Mutating a minibinder against the Lj965 prophage protein

The target is the bacterial Lj965 prophage protein.

Target sequence: MADFITQQDADFFFGMEKFPEDEKEYQFPNSGEQLILSFTSTDKHEKFLFDIYRGSIKITKVVYQNRVRKAYVLRRLDCDGAPHPNPEVETVPLPLLEPYNGKEILSPHIHLYVEGFGAKWAVPAELLLPLNGKDIYEIMEDFFRYCNVKKLPRITKTLLI

Starting binder: MSSSSSSSSEVDEAEDEAIDALQRLMAEIDESDEERNRRLVEAVKEEMKRVIASLDEDDDAALKRLLRTFLENEDMPIEDEFLEVLQ

Here is the predicted structure of the unmutated complex.
Amino acid sequence: MADFITQQDADFFFGMEKFPEDEKEYQFPNSGEQLILSFTSTDKHEKFLFDIYRGSIKITKVVYQNRVRKAYVLRRLDCDGAPHPNPEVETVPLPLLEPYNGKEILSPHIHLYVEGFGAKWAVPAELLLPLNGKDIYEIMEDFFRYCNVKKLPRITKTLLI
Amino acid sequence: MSSSSSSSSEVDEAEDEAIDALQRLMAEIDESDEERNRRLVEAVKEEMKRVIASLDEDDDAALKRLLRTFLENEDMPIEDEFLEVLQ
């Protein structure tokens, strides 16, 4: 079945300091596009990917996410996505998730890696990363810092919407 | 007996291409109606089949394992259809 990383490892990876692999200048993706950036840990032994992807219709449909080892989503922020149905279980795996067992979580919401569930659990974004009053570029920088990026990549505002 | 395997770079590119297509689909599903979603899903399934076919037989198993892991950890809205492609 799916290979899991342990919760301890996932939490450790999420907390690791992350640095962009290069000094290139990138442009924030246009509607319907995505941008994928490579990051490394301080000792360069661990690799991370940061994804920014946008829907084709709504300007506010932006997703920010951080992956480790290509396939494991540590965090995903859905700014204007559809409501997310959480798992419904008898034993909630993390105390943070207890109020959200079996609930539908409206956007903006953040998915978290949970051992045994991957990124299937989400909570309201305000709980972890307040977004009120911020534009998509401010949110991008806050998401990088939330994931412990120590040096922000050079990303300029898009010229198209 | 002939045998060749894809290079490490070719496997990495195939993995990135397949994951990029799945992420783009995720972004579009939230905005699209059911008819458009069905067309996008079928298009991504065909792209995944093409990417898998571009690798040597020995390397396609590694790609399929990564994609299965991604799908199951990413919470893809219609993951069962894509897991079928990865059999």
């Amino acid at each position: 079945m799916a290979d899991f990383i342990t919760q301890q490892d996932a939490d450790f990876f999420f907390g690791m300091e992350k640095f962009p692999e290069d000094e290139k200048e990138y442009q924030f993706p246009n509607s319907g596009e995505q941008l994928i950036l490579s990051f490394t840990s301080t000792d360069k032994h661990e690799k991370f990917l940061f994804d920014i992807y946008r829907g084709s219709i709504k300007i506010t449909k932006v997703v920010y996410q951080n992956r480790v080892r290509k396939a494991y989503v540590l965090r995903r922020l859905d700014c204007d996505g559809a409501p997310h149905p959480n798992p419904e279980v008898e034993t909630v795996p993390l105390p943070l998730l207890e109020p959200y067992n079996g609930k539908e979580i409206l956007s903006p919401h953040i998915h978290l890696y949970v051992e045994g569930f991957g990124a299937k659990w989400a909570v309201p974004a305000e709980l972890l990363l307040p977004l009120n009053g911020k534009d998509i570029y401010e949110i991008m920088e806050d998401f990088f810092r939330y994931c412990n990026v120590k040096k922000l990549p050079r990303i300029t505002k898009t010229l198209l919407i | 007996m002939s045998s060749s395997s894809s290079s490490s770079s070719e496997v990495d590119e195939a993995e990135d291409e397949a994951i990029d297509a799945l992420q783009r689909l995720m972004a579009e599903i939230d905005e699209s109606d059911e008819e458009r979603n069905r067309r996008l899903v079928e298009a991504v399934k065909e792209e995944m089949k093409r990417v898998i076919a571009s690798l040597d037989e020995d390397d396609d198993a590694a790609l399929k394992r990564l994609l299965r892991t991604f799908l199951e950890n990413e919470d893809m809205p219609i993951e069962d259809e894509f897991l079928e492609v990865l059999q």

All structures and binding effects here are computed by a prediction model, not measured.

What do the binder mutations M26L and T69R do to the starting design? Result: predicted affinity is far lower, and no reliable complex emerges. M26, in helix 1, only grazes target Y53, while T69, in helix 3, rests against target A71 and Y72. Arginine may be too long for that spot, but either mutation could be responsible.

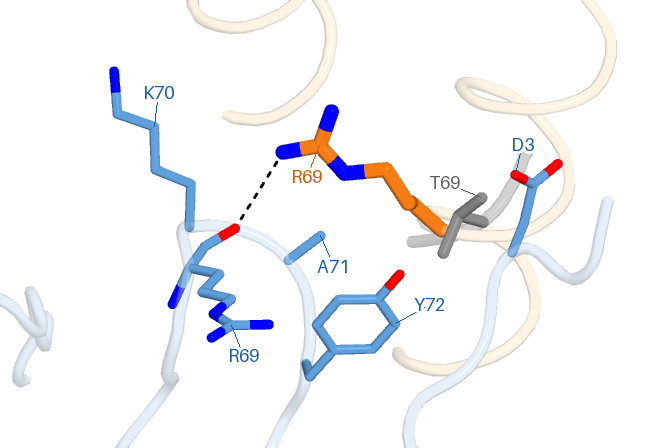
T69R near target D3, A71 and Y72, with the old side chain gray, the new one orange and target residues blue. Only one of the repeated predictions is pictured each time, with dashes for its possible hydrogen bonds; the text goes by what most predictions agree on, which may be fewer bonds.

What about R36I in helix 2, with E74G in the loop after helix 3? Result: computed binding goes down sharply, leaving the binder's placement uncertain. R36 hardly reaches target S56, but E74 forms a salt bridge with target R76. Glycine removes that side chain and may loosen the loop.

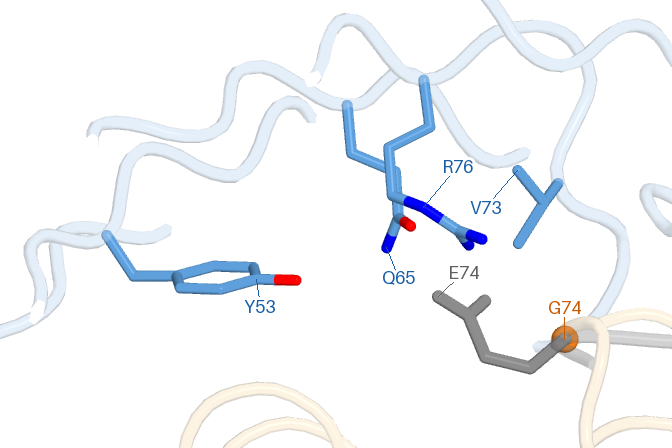
E74G near target Q65, V73 and R76.

How do E28Y and D30E fare at the end of helix 1? Result: they underperform badly in silico, with no dependable pose. E28 hydrogen-bonds to target S56, and D30 pairs with target K61. A bulky ring or a longer acid could upset these polar contacts.

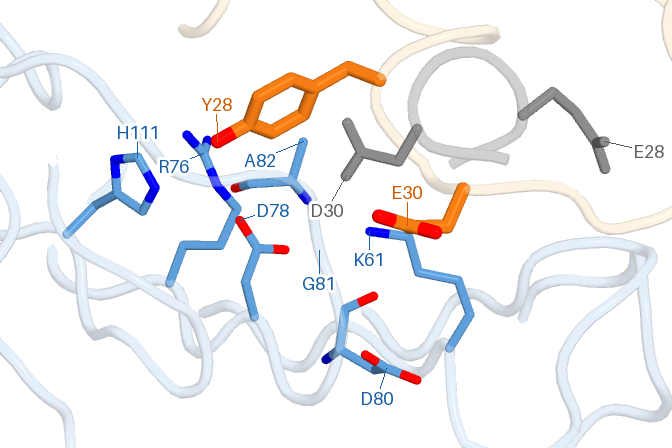
E28Y and D30E overlaid on the earlier pose, near target K61, D78 and A82.

Suppose we bring in aromatic rings with Q23F and E72Y? Result: the variant ranks worse. In helix 3, Y72 of the binder trades target A2 for F4 and the G116 to G118 loop. In helix 1, F23 meets target R67, A71 and V73 but gives up glutamine's hydrogen bonds to Q34, Q65 and R67. The lost polar contacts may outweigh the new packing.

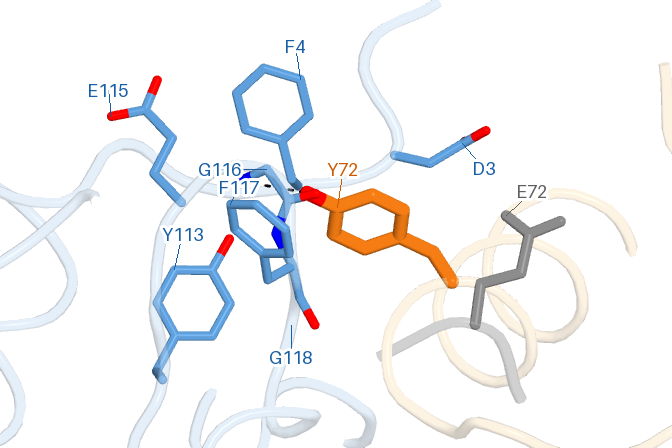
E72Y near target F4, G116, F117 and G118.

What follows from F70W and D75E? Result: the pair is expected to reduce affinity greatly, and the complex cannot be placed with confidence. F70 lies against target A71, and the loop residue D75 against target K120. Both replacements keep the chemistry but add size, so crowding is plausible.

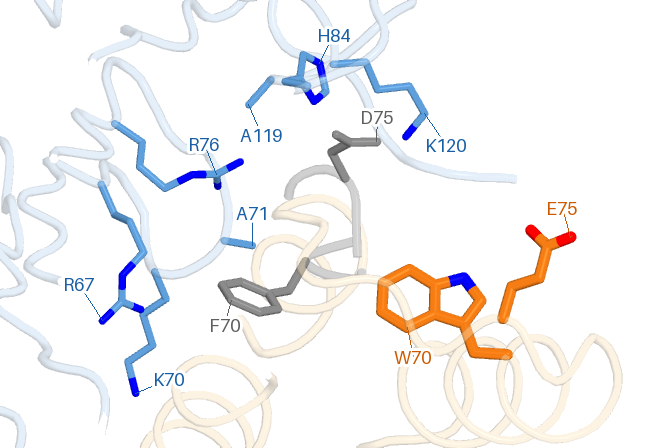
F70W and D75E overlaid on the earlier pose, near target A71, R76 and K120.

What if two charged residues turn neutral, with R24Q and E72L? Result: predicted affinity is higher, and this becomes the working design. Q24 gives up arginine's hydrogen bond to the target G32 backbone. L72 shifts from target A2 to D3 and keeps its backbone bond to K120. Binder R68 and N73 now engage D3 too, though D30 loses its salt bridge. Removing an acid near D3 may help helix 3 settle there.

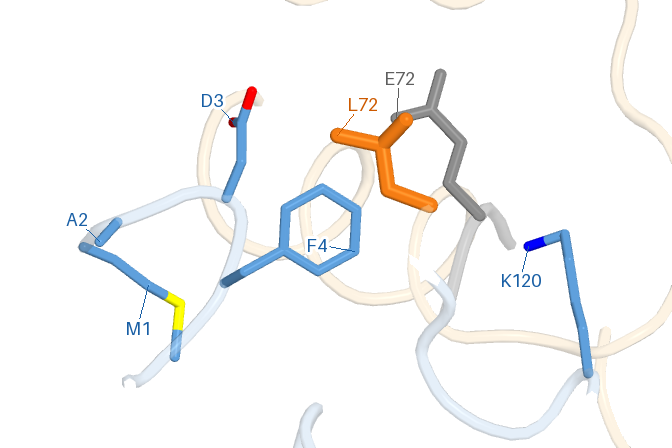
E72L near target A2, D3 and K120.

Where do the loop mutations I29L and E74Q take us? Result: computed binding goes up by a large margin, and both join the working design. I29 only brushed target K61, whereas L29 and M26 now bond to it through their backbones. Q74 replaces the salt bridge to target R76 with a hydrogen bond and still holds K120 by its backbone. A charge at 74 therefore seems unnecessary, although these modest changes do not fully explain the gain.

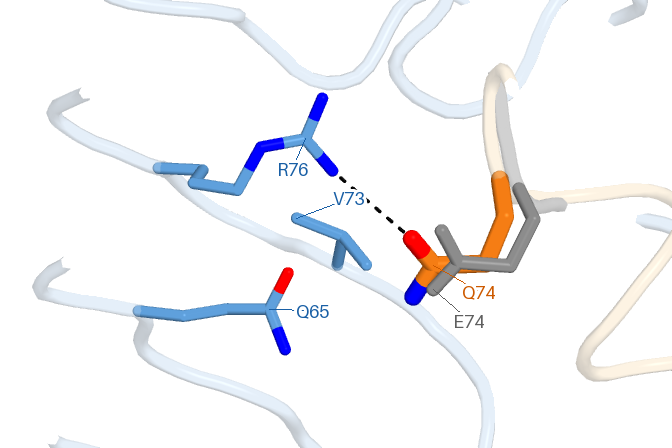
E74Q near target Q65, V73 and R76.

How does the working design respond to Q24K and F70L? Result: it underperforms in silico. K24 turns a faint contact into a hydrogen bond with the target G32 backbone, and L70 touches target A71 as phenylalanine did. However, binder Q23 loses its bond to target Q34, and M26 its bond to K61. The cost may lie with these neighbours.

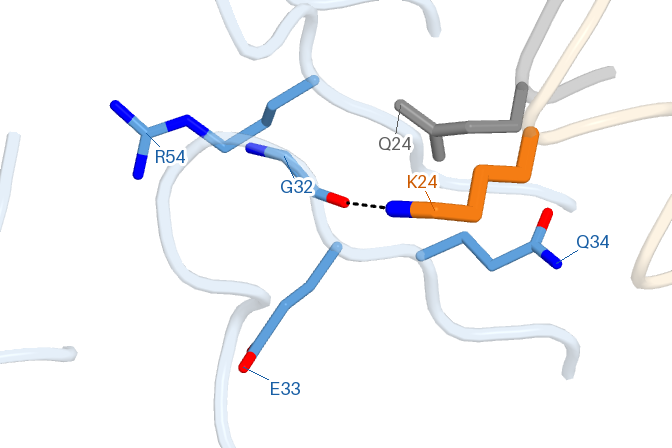
Q24K near target G32, Q34 and R54.

What happens with R65Y and Q74V? Result: the variant ranks far worse, with no trustworthy binding mode. R65, in helix 3, bonds to the target M1 backbone and pairs with D3. Tyrosine cannot supply that charge, nor can valine's side chain hydrogen-bond to target R76, so both losses may count.

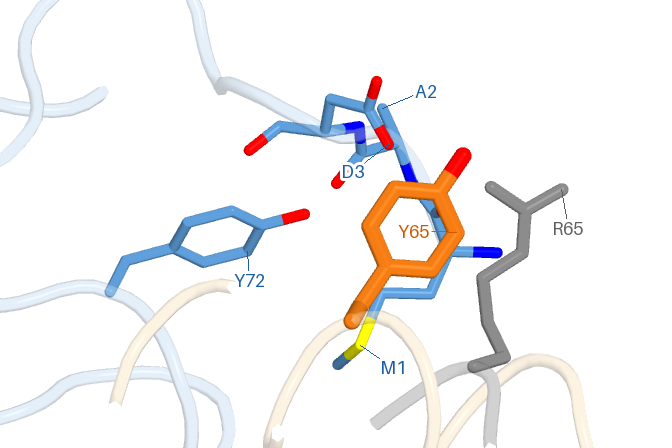
R65Y overlaid on the earlier pose, near target M1, D3 and Y72.

And leucine at two positions, Q24L and Q74L? Result: predicted affinity is much lower, and the pose is again uncertain. Q24 sits loosely by target G32 to Q34 and R54, while Q74 bonds to target R76. Leucine is close to glutamine in size, which suggests that polarity matters at one or both sites.

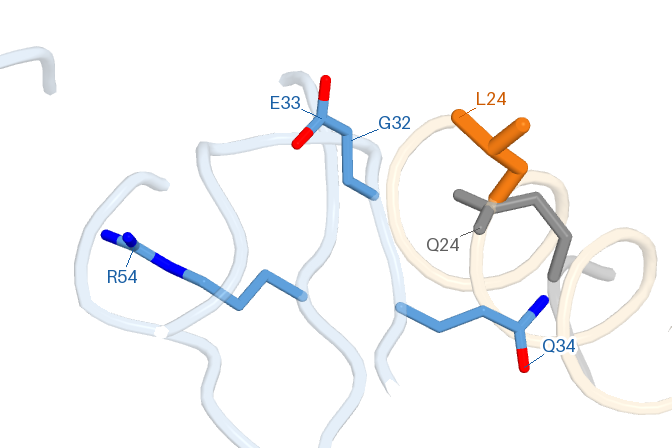
Q24L overlaid on the earlier pose, near target G32, Q34 and R54.

What do D20R and A27V bring to helix 1? Result: they are expected to enhance affinity, and both enter the working design. R20 keeps the contacts with target Q34 and extends to I36. V27 keeps those with target Y53 and K61 and adds R54 and G55. Binder Q24 now bonds to Q34, and E79 pairs with target K120. Both larger side chains probably fill spare room, though their shares cannot be separated.

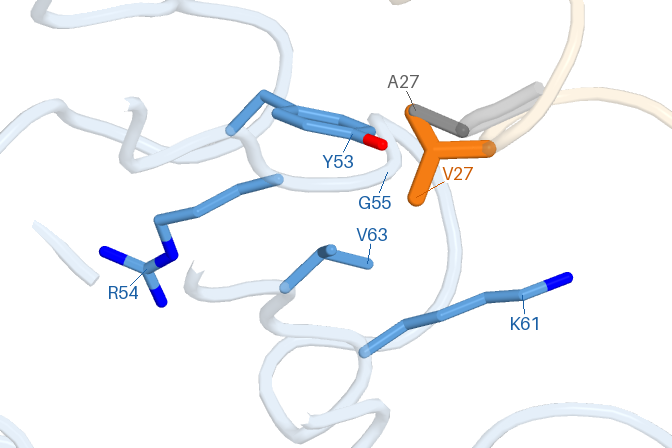
A27V near target Y53, R54, G55 and K61.

What is the effect of Q23Y with Q74D? Result: computed binding goes down steeply, without a credible complex. Q23 bonds to target Q34 and Q65 beside Y53, where a ring may fit poorly, as step 4 also suggests. Aspartate could pair with target R76 in principle, but may be too short to do so from position 74.

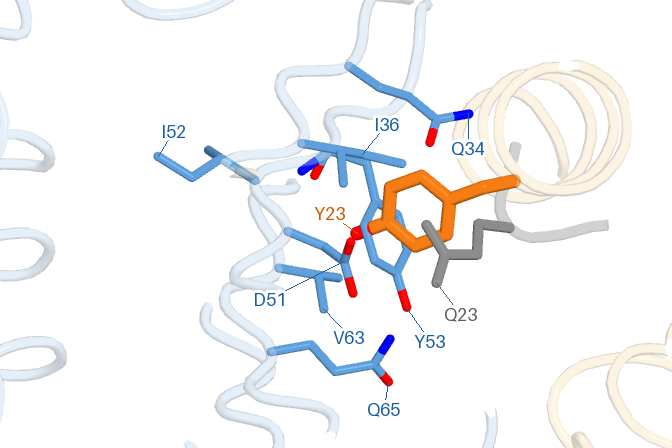
Q23Y overlaid on the earlier pose, near target Q34, Y53 and Q65.

How do T69V and D75S compare? Result: this variant ranks worse. V69 keeps threonine's contacts with target M1, D3, A71 and Y72, and adds A2. D75 had a salt bridge to target R76, a hydrogen bond to H84, and contact with H111 and K120. Serine still bonds to R76 but loses the charge, H84 and K120, making it the likelier cause.

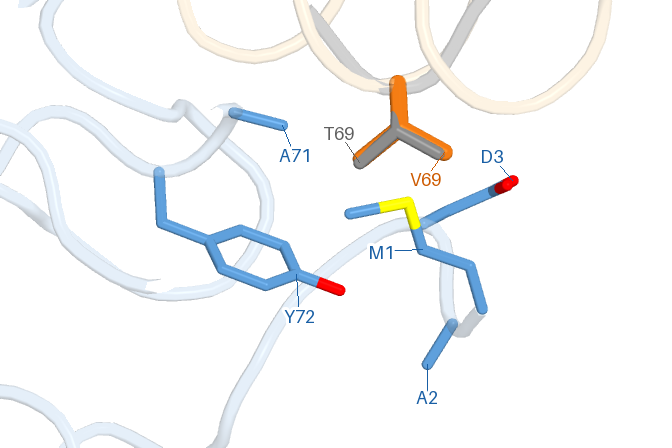
T69V near target M1, A2, D3, A71 and Y72.

What about Q24H together with F70M? Result: predicted affinity is far lower. Q24 bonded to target Q34 and the R54 backbone, whereas H24 only skims G32 and Q34. M70 still meets target A71, but binder D12, V27 and Q74 lose contacts with target K70, K61 and K120, respectively. The rigid histidine may miss glutamine's partners, though the methionine could contribute too.

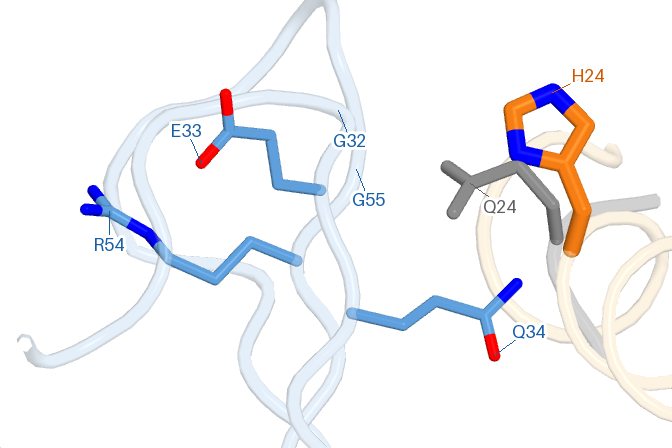
Q24H near target G32, Q34 and R54.

What comes of M26A and N73D? Result: they are expected to reduce affinity. M26 scarcely reached target R76, and alanine makes no lasting contact. N73, at the end of helix 3, bonded to the backbones of target D3 and A119 and nestled against F4, Y72 and G118. D73 moves to target V73 and R76, and binder R68 loses D3. Repulsion from the acidic D3 could explain the shift.

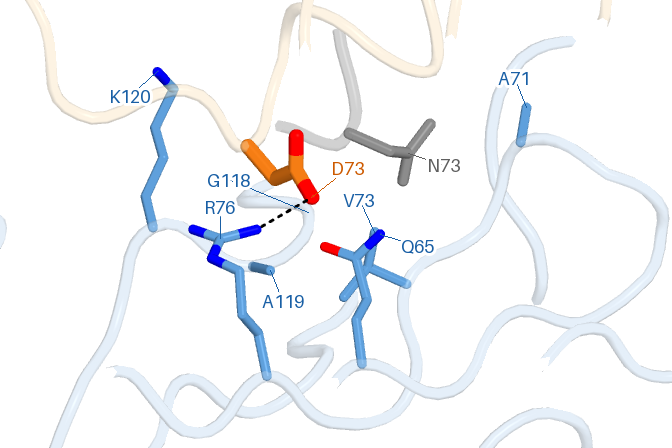
N73D near target V73, R76, G118 and A119.

Suppose two glutamates become methionine, with E28M and E79M? Result: computed binding goes down. E28 lay against target G55 and bonded to both the side chain and backbone of S56. E79, in helix 4, paired with target K120. Neither methionine keeps a steady contact, so these sites appear to favor polar partners.

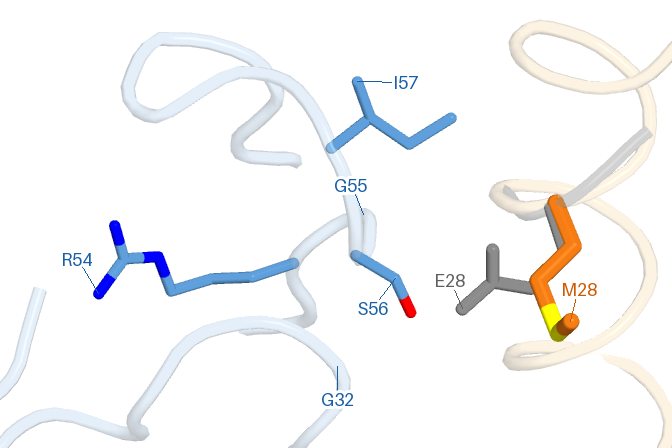
E28M near target G55, S56 and I57.

How do the branched side chains of T69I and D75V fare? Result: they underperform by a wide margin in silico. I69 keeps target D3, A71 and Y72 but loses M1. V75 touches only target A119, giving up R76, H84, H111 and K120, and the E79 salt bridge goes too. As in step 13, losing the aspartate probably matters, but position 69 changes both times.

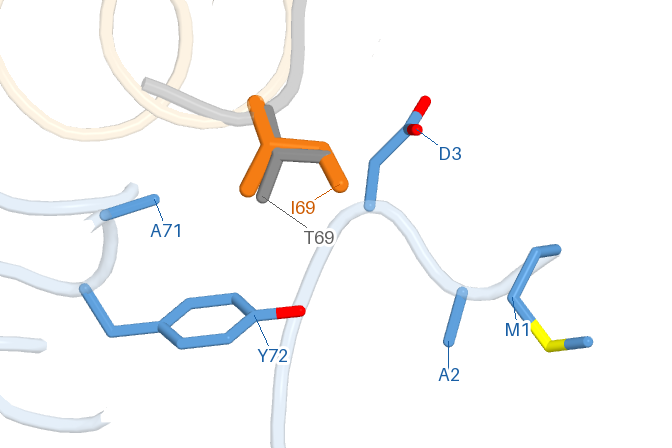
T69I near target M1, D3, A71 and Y72.

The best design is the one from step 11, carrying D20R, R24Q, A27V, I29L, E72L and E74Q. It has a confidently predicted interface and ranks far better than the start.

Final binder: MSSSSSSSSEVDEAEDEAIRALQQLMVELDESDEERNRRLVEAVKEEMKRVIASLDEDDDAALKRLLRTFLLNQDMPIEDEFLEVLQ

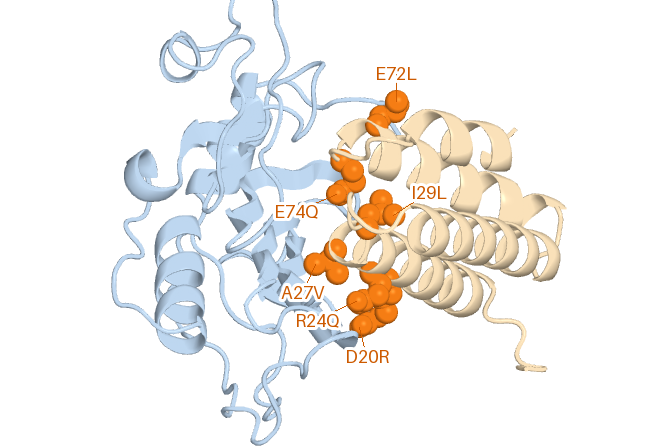
The final complex, with the target pale blue, the binder pale orange and the mutated side chains as orange spheres.

So what does this target want from a binder? Mutations came in pairs, so preferences at single positions are inferences. Along helix 1, the predictions favor acids at 12 and 15 for target K70, arginine at 20 reaching I36, and glutamines at 23 and 24 bonding around Q34. They also favor a compact hydrophobic valine at 27 against target Y53, and glutamate at 28 for S56, followed by leucine at 29.

Along helix 3, they favor R65, L66 and R68 by the target's first residues, threonine at 69 and phenylalanine at 70 against target A71, and neutral L72 and N73 beside target D3. Beyond it, they favor a long polar side chain at 74, preferably glutamine, for target R76. Aspartate suits 75, among target R76, H84 and K120, and glutamate suits 79, facing K120.

The predictions argue against rings at 23, an acid at 73, shorter or nonpolar side chains at 74, and replacing Q24, E28, T69, F70 or D75 with any of the residues tried.